# Nanobody contacts with a helix and its neighbouring strands in a DUF4156 protein

A lone methionine interrupts a run of acidic side chains on one helix of the target, a DUF4156 domain-containing protein from Rhodospirillaceae. The nearby strands offer a different chemistry, mixing basic and hydrophobic residues. The binder is a 126-residue nanobody, numbered sequentially along its chain, as is the target.

Target sequence: MRQGTVMVMAAAVLLVGCGGPRIEWSNERGGIVTYAGSTEEQAMDVADDHCGKSGRKARVSNLNVADAKVTFDCVK

Starting nanobody: QVQLQESGGGLVQAGGSLRLSCAASERIDNLATMGWFRQGPGKEREFAAAISWLFGRTYYADSVKGRFTISRDNDKNTVYLQMNSLKPDDTAVYYCAATSLLSSRYRTEESEYDYWGQGTQVTVSS

All structures and outcomes described here come from computation, and no affinity has been measured. Each mutant is built from the best design so far and compared with it. Mutations always belong to the nanobody, and target residues are identified as such.

## CDR1 and the far end of CDR3

The first mutant, p.Asp114Gly, removes a charge from CDR3. The starting design cannot be placed reliably on the target, so Asp114 has no known partner. Predicted engagement is comparable, and the starting design is retained. Gly114 forms no stable contact.

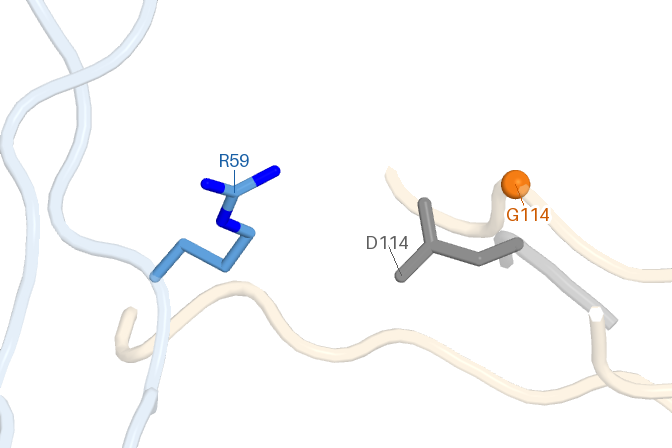
The p.Asp114Gly site with target Arg59; close-ups show old side chains in gray, new ones in orange and target residues in blue. Here and below, any dashes link polar atoms that lie close in one sampled model; the text goes by what most predictions agree on, which may be fewer bonds.

The mutation p.Thr33Ala shortens a CDR1 residue whose contacts are likewise undefined. With it in place, predicted binding rises sharply, and this mutant becomes the best design so far. The nanobody now has a defined pose, although Ala33 makes no stable target contact. The effect is presumably indirect, perhaps because losing a branched side chain lets the loops settle differently.

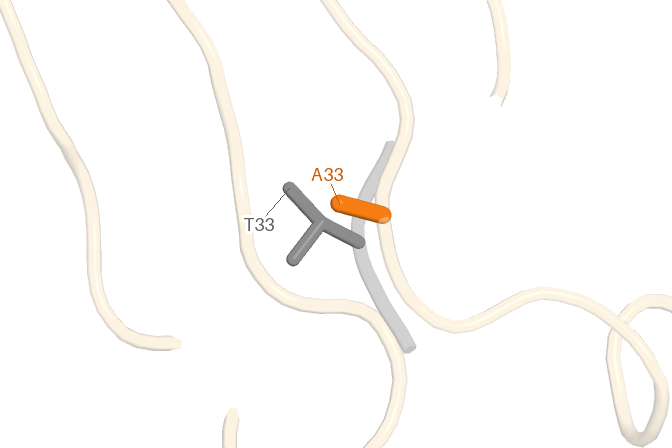
The p.Thr33Ala site, with no target residue near enough to draw.

In CDR3, p.Ser111Glu adds a charge at a position with no lasting target contact. For predicted binding it is inconsequential, and it is not kept. Glu111 finds no partner either, and the loss of packing between nanobody Arg105 and target Asp45 has little apparent cost.

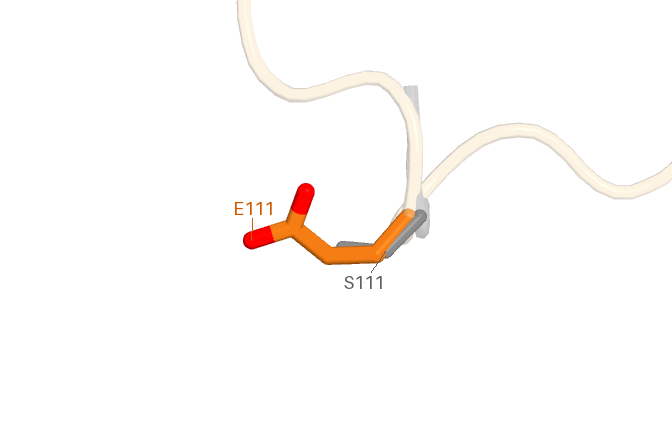
The p.Ser111Glu site, with no target residue within drawing range.

## The acidic helix

The mutation p.Tyr106Ser removes a CDR3 ring that hydrogen-bonds to target Asp48 and lies against both that residue and target Lys57. Predicted engagement is greatly reduced, and no reliable pose remains. Serine keeps a hydroxyl but lacks the reach and flat surface of tyrosine, which probably allow one side chain to span helix and strand.

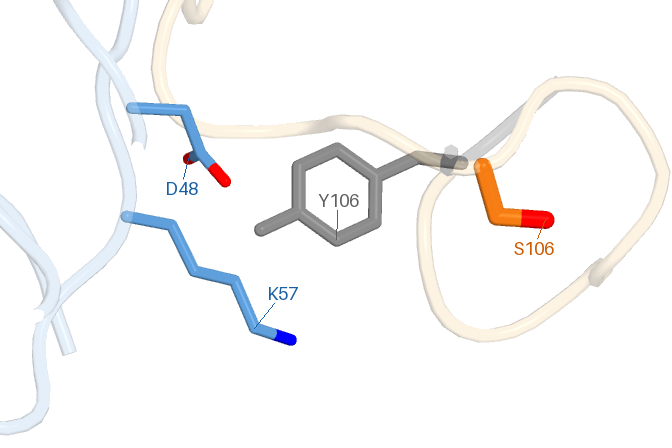
The p.Tyr106Ser mutant overlaid on the earlier pose, with target Asp48 and Lys57.

The mutant p.Asp29Tyr/p.Arg57Lys/p.Tyr106Gln/p.Arg107Asn alters all three loops. Asp29 grazes target Val60 and Leu63, Arg57 forms a salt bridge with target Glu41, Tyr106 holds target Asp48, and Arg107 has no steady partner. Computed binding falls steeply, and the pose becomes uncertain. Lysine preserves the charge at 57, whereas losing the ring at 106 could suffice to explain the result.

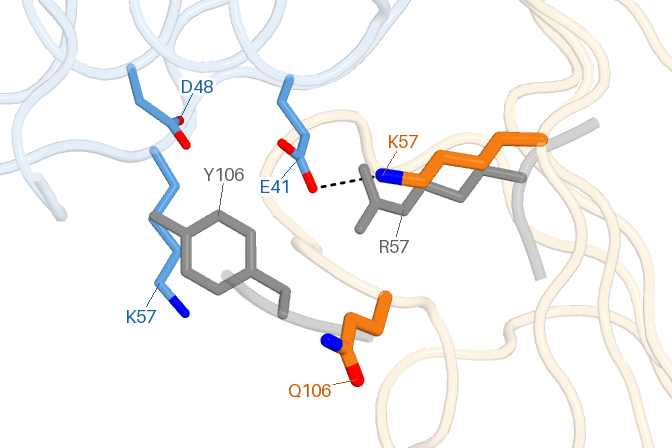
The p.Arg57Lys and p.Tyr106Gln sites with target Glu41, Asp48 and Lys57.

In p.Phe55Leu/p.Ser100Glu/p.Arg105Pro, the CDR2 residue Phe55 initially rests on target Tyr35, Glu40 and Met44. Ser100 lies against target Arg59 and shares a backbone hydrogen bond with target Val60, while Arg105 forms salt bridges with target Asp48 and Asp49. The combination is predicted to be very harmful, leaving no dependable pose. Proline removes a charge suited to the helix and constrains the backbone, though the other mutations may contribute.

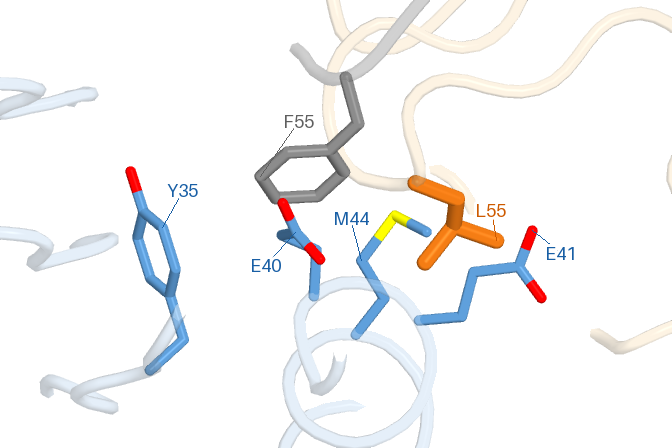
The p.Phe55Leu site, overlaid on the earlier pose, with target Tyr35, Glu40, Glu41 and Met44.

The mutant p.Ala32Ser/p.Phe55Trp/p.Leu101Val/p.Arg105Tyr revisits Phe55 and Arg105. It also changes Ala32, which brushes target Val60, and Leu101, which rests on target Lys57 and Arg59. Modelled engagement is much weaker, and the nanobody cannot be positioned with confidence. Tyrosine cannot replace a salt bridge, and tryptophan may crowd the site around target Met44, but neither effect is isolated.

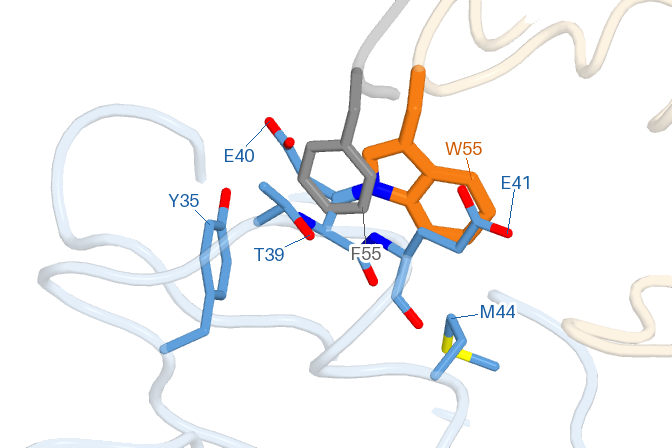
The p.Phe55Trp site with target Tyr35, Glu40 and Met44 among its neighbours.

## The strand edge and the adjoining helix face

The mutant p.Ser100Met/p.Leu101Trp/p.Arg105Tyr enlarges both residues lying against target Arg59 and replaces the arginine paired with target Asp48 and Asp49. Predicted binding drops markedly, with no defined pose. The missing positive charge is again a candidate, as is the bulk of tryptophan beside the strand.

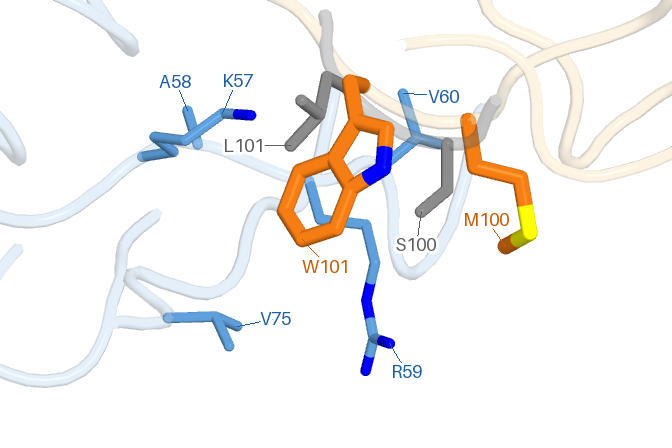
The p.Ser100Met and p.Leu101Trp sites along target Lys57 to Val60, with target Val75.

In p.Leu54Phe/p.Phe55Thr/p.Ser100Ile/p.Ser104His, the original Leu54 touches target Leu63 and Phe55 covers target Met44. Ser100 pairs with the target strand, and Ser104 only skims target Asp45. The set is computed to be strongly detrimental, and the pose is lost. Threonine probably covers far less hydrophobic surface than phenylalanine, although its share of the loss is unknown.

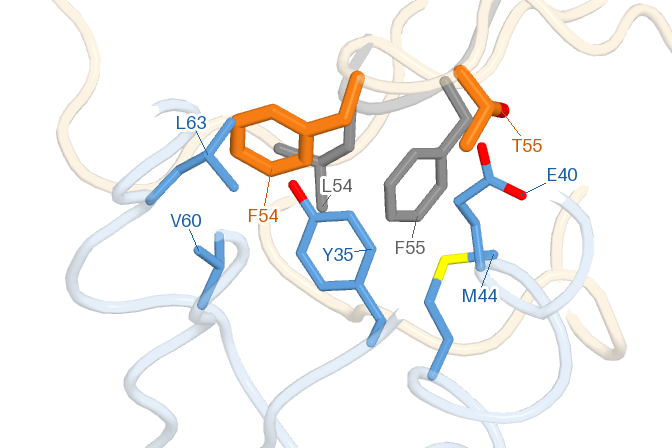
The p.Leu54Phe and p.Phe55Thr sites, overlaid on the earlier pose, with target Tyr35, Met44 and Leu63.

The mutation p.Ser103Tyr replaces a small CDR3 residue that hydrogen-bonds to target Asp45 and sits against target Asp48. Predicted engagement is severely reduced, and no credible pose survives. The loop appears to run so close to the helix here that a serine hydroxyl fits where an aromatic ring cannot.

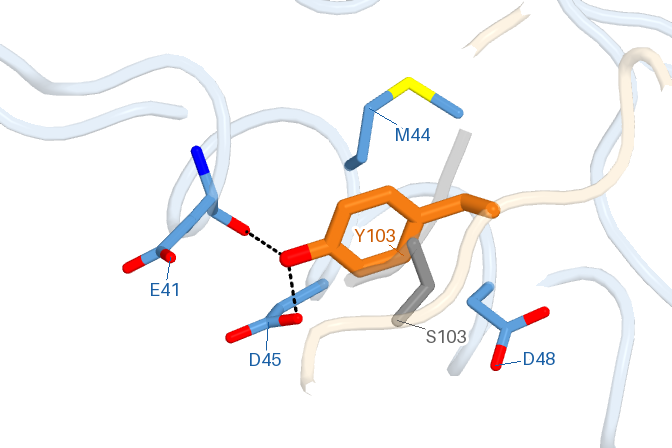
The p.Ser103Tyr site with target Glu41, Met44, Asp45 and Asp48.

The mutant p.Leu54Tyr/p.Ser103Asn/p.Tyr106Trp changes the contact with target Leu63 and the hydrogen-bonding partners of target Asp45 and Asp48. With these mutations in place, modelled binding falls a long way and the pose is unresolved. Asparagine and tryptophan can both donate hydrogen bonds, so the geometry of the donor may matter as much as its presence.

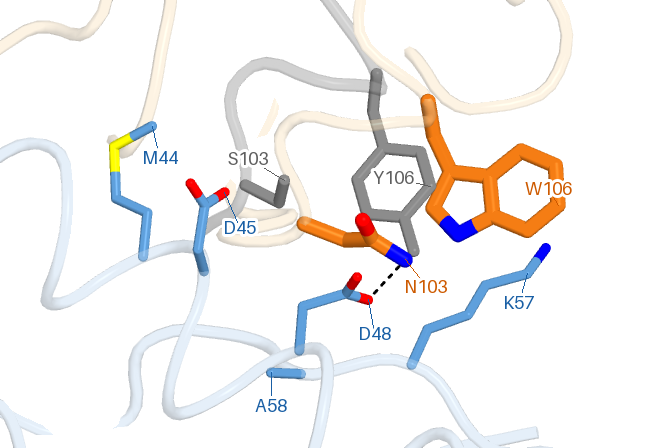
The p.Ser103Asn and p.Tyr106Trp sites with target Asp45, Asp48 and Lys57.

The mutant p.Leu54Glu/p.Leu102Val/p.Tyr106Asp alters the same partners of target Leu63 and Asp48 at 54 and 106, together with Leu102. This leucine nestles among target Met44, Ala58, Arg59, Val60, Val70 and Phe72, and its backbone hydrogen-bonds to that of target Ala58. The predicted harm is large, and placement becomes unreliable. Valine may underfill the hydrophobic hollow, while the new carboxylates would face a leucine and another acid.

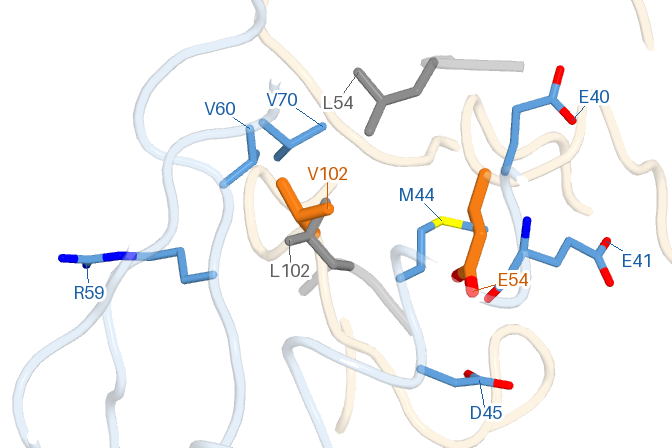
The p.Leu102Val and p.Leu54Glu sites, overlaid on the earlier pose, with target Met44, Val60 and Val70.

## Around target Lys57

In p.Leu101Phe/p.Arg105Tyr/p.Glu112Tyr, aromatic rings replace the leucine on target Lys57 and Arg59, the arginine paired with target Asp48 and Asp49, and a glutamate that forms a salt bridge with target Lys57. Predicted engagement is much lower, although a pose persists.

Phe101 keeps the leucine's contacts and reaches target Val75, Tyr112 merely leans on target Lys57, and Tyr105 has no stable partner. In CDR2, Ser52 gains a hydrogen bond to target Glu40, and Phe55 gains target Thr39 but leaves target Met44. The added contacts apparently fail to compensate for the lost salt bridges and the shift of Phe55.

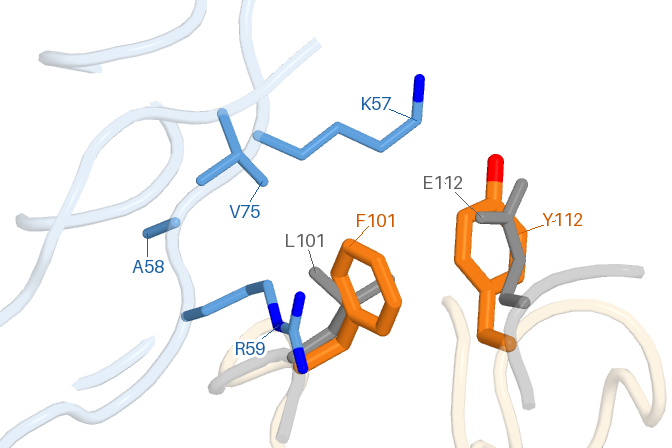
The p.Leu101Phe and p.Glu112Tyr sites with target Lys57, Ala58, Arg59 and Val75.

The mutant p.Asp29Tyr/p.Tyr106Asn/p.Glu112Asp changes a marginal contact with target Val60 and Leu63, the ring between target Asp48 and Lys57, and the salt bridge to that lysine. Computed binding declines sharply, without a trustworthy pose. Aspartate retains the charge at 112 with less reach, but the missing tyrosine at 106 may be explanation enough.

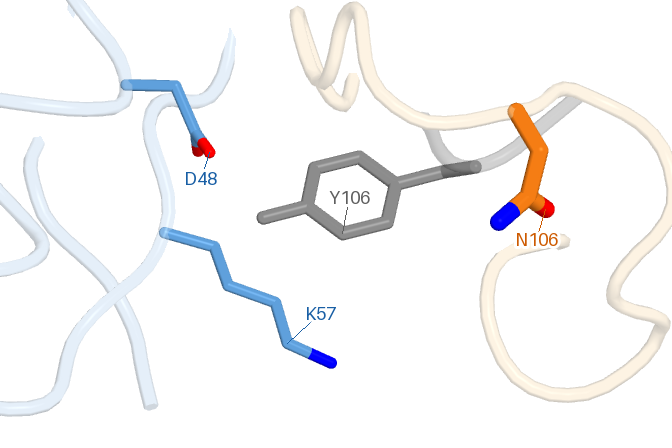
The p.Tyr106Asn site, overlaid on the earlier pose, with target Asp48 and Lys57.

The mutant p.Asp29Asn/p.Ser100Ala/p.Ser103Ala/p.Tyr106Glu alters the light touch on target Val60 and Leu63, the residue against target Arg59, and the hydroxyls bonded to target Asp45 and Asp48. It is predicted to be highly damaging and yields no settled pose. Alanine at 103 cannot offer a side-chain hydrogen bond, and glutamate at 106 would probably be repelled by target Asp48 despite the nearby lysine.

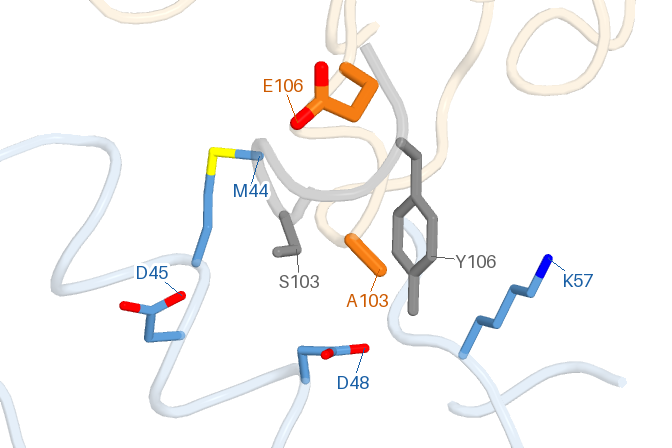
The p.Ser103Ala and p.Tyr106Glu sites with target Met44, Asp45, Asp48 and Lys57.

## The flanks of the binding loops

The mutant p.Ser100Leu/p.Arg107Tyr/p.Thr108Arg/p.Ser111Glu changes the serine paired with the target strand and three CDR3 residues without steady contacts. Predicted engagement improves, and all four mutations are carried forward.

Leu100 still lies on target Arg59 and keeps the backbone bond to target Val60. Tyr107 grazes target Met44, while Arg108 and Glu111 remain free. Nanobody Asn30 now meets target Val60 and Ser61, and nanobody Tyr59 meets target Glu41, although Leu102 loses touch with target Arg59. Leucine may suit the aliphatic stem of that arginine, but the gain cannot be assigned to one mutation, and other hydrophobic residues at 100 appeared in much poorer combinations.

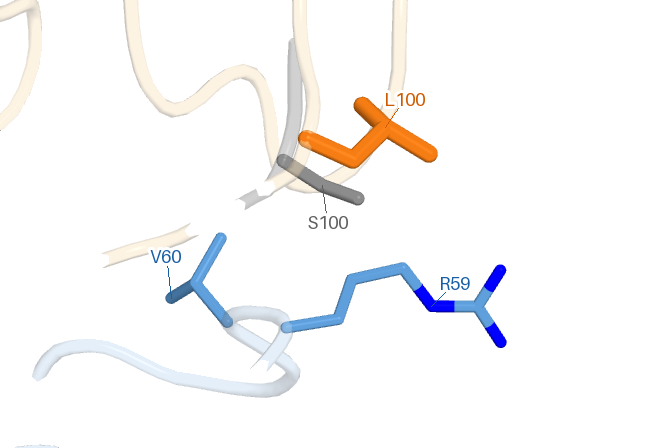
The p.Ser100Leu site with target Arg59 and Val60.

In p.Asn30Gly/p.Arg57Trp/p.Tyr106Asn, the outgoing Asn30 touches target Val60 and Ser61. Arg57 now forms a salt bridge with target Glu40 while resting on target Glu41, and Tyr106 still spans target Asp48 and Lys57. Predicted binding falls heavily, and the pose is no longer defined. Removing a positive charge from the acidic helix probably compounds the loss of the tyrosine.

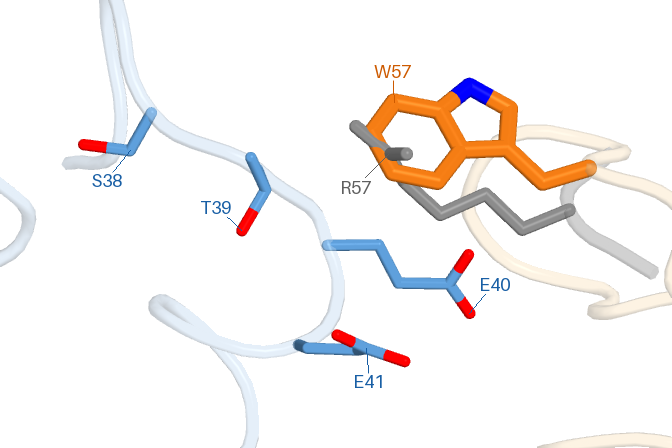
The p.Arg57Trp site with target Ser38, Thr39, Glu40 and Glu41.

The mutant p.Trp53Leu/p.Glu109Asp/p.Glu110Pro changes one CDR2 and two CDR3 residues, none in steady contact with the target. For predicted binding it is beneficial, and it becomes the best design so far. The new residues make no lasting contacts either, so the interface does not explain the gain. Proline might stiffen CDR3, but this is conjecture.

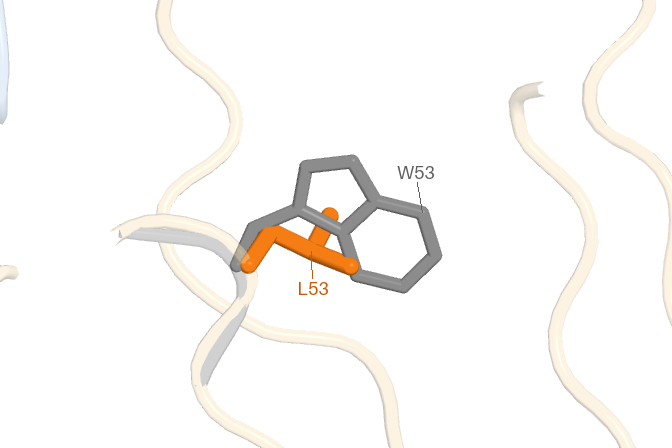
The p.Trp53Leu site, with no target residue close enough to show.

The mutant p.Leu31Trp/p.Leu100Asp/p.Leu101Ala replaces leucines that respectively brush target Val60, rest on target Arg59 while pairing with the strand, and lie against target Lys57. Modelled engagement is far poorer, and no reliable pose emerges. Although aspartate could in principle pair with the arginine, the result may reflect lost nonpolar cover over the strand or crowding by Trp31.

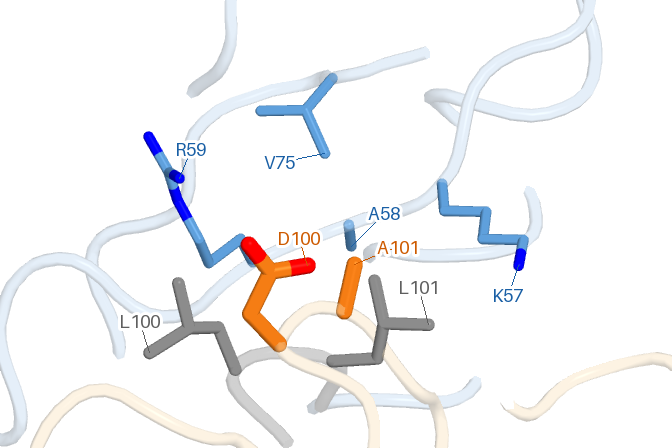
The p.Leu100Asp and p.Leu101Ala sites with target Lys57, Ala58, Arg59 and Val75.

## The assembled interface

The best design overall carries p.Thr33Ala/p.Trp53Leu/p.Ser100Leu/p.Arg107Tyr/p.Thr108Arg/p.Glu109Asp/p.Glu110Pro/p.Ser111Glu. It is predicted to bind far better than the starting nanobody, with a confidently modelled interface.

Final nanobody: QVQLQESGGGLVQAGGSLRLSCAASERIDNLAAMGWFRQGPGKEREFAAAISLLFGRTYYADSVKGRFTISRDNDKNTVYLQMNSLKPDDTAVYYCAATLLLSSRYYRDPEEYDYWGQGTQVTVSS

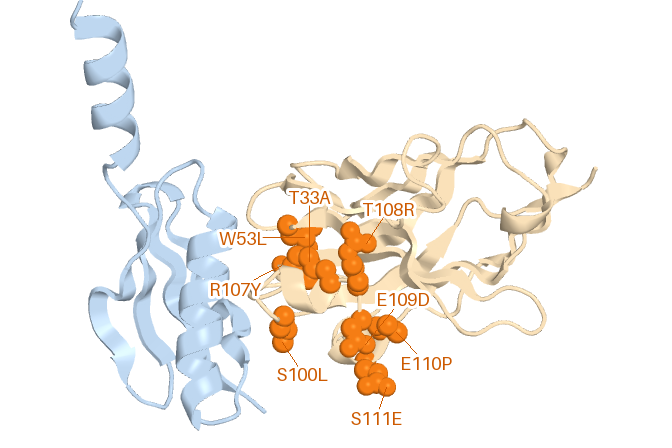
The final complex, with the target in pale blue, the nanobody in pale orange and the side chains that differ from the start as orange spheres.

The predictions favor a CDR3 that pairs its backbone with target Ala58 and Val60. Leucines at 100 and 101 cover target Arg59 and Lys57, and Leu102 fills the hollow lined by target Met44, Val60, Val70 and Phe72. From CDR2, Leu54 and Phe55 extend this hydrophobic contact to target Leu63 and Tyr35.

Along the acidic helix, the predictions favor positive charges and hydroxyl groups. Nanobody Arg57 pairs with target Glu40 and Glu41, and Arg105 with target Asp45, Asp48 and Asp49. Nanobody Tyr59 and Ser104 hydrogen-bond to target Glu41, Ser103 to target Asp45, and Tyr106 to target Asp48. On the strand, nanobody Glu112 complements target Lys57.

The clearest changes to avoid are shrinking Tyr106 to serine and enlarging Ser103 to tyrosine, each predicted to be very costly alone. Removing the charge at 57, 105 or 112, or replacing Leu54, Phe55, Leu101 or Leu102, is disfavored only in combination with other mutations. The computed gains come mostly with changes outside the direct contacts, above all alanine at 33, so the predictions favor preserving the contacting core while varying the residues around it.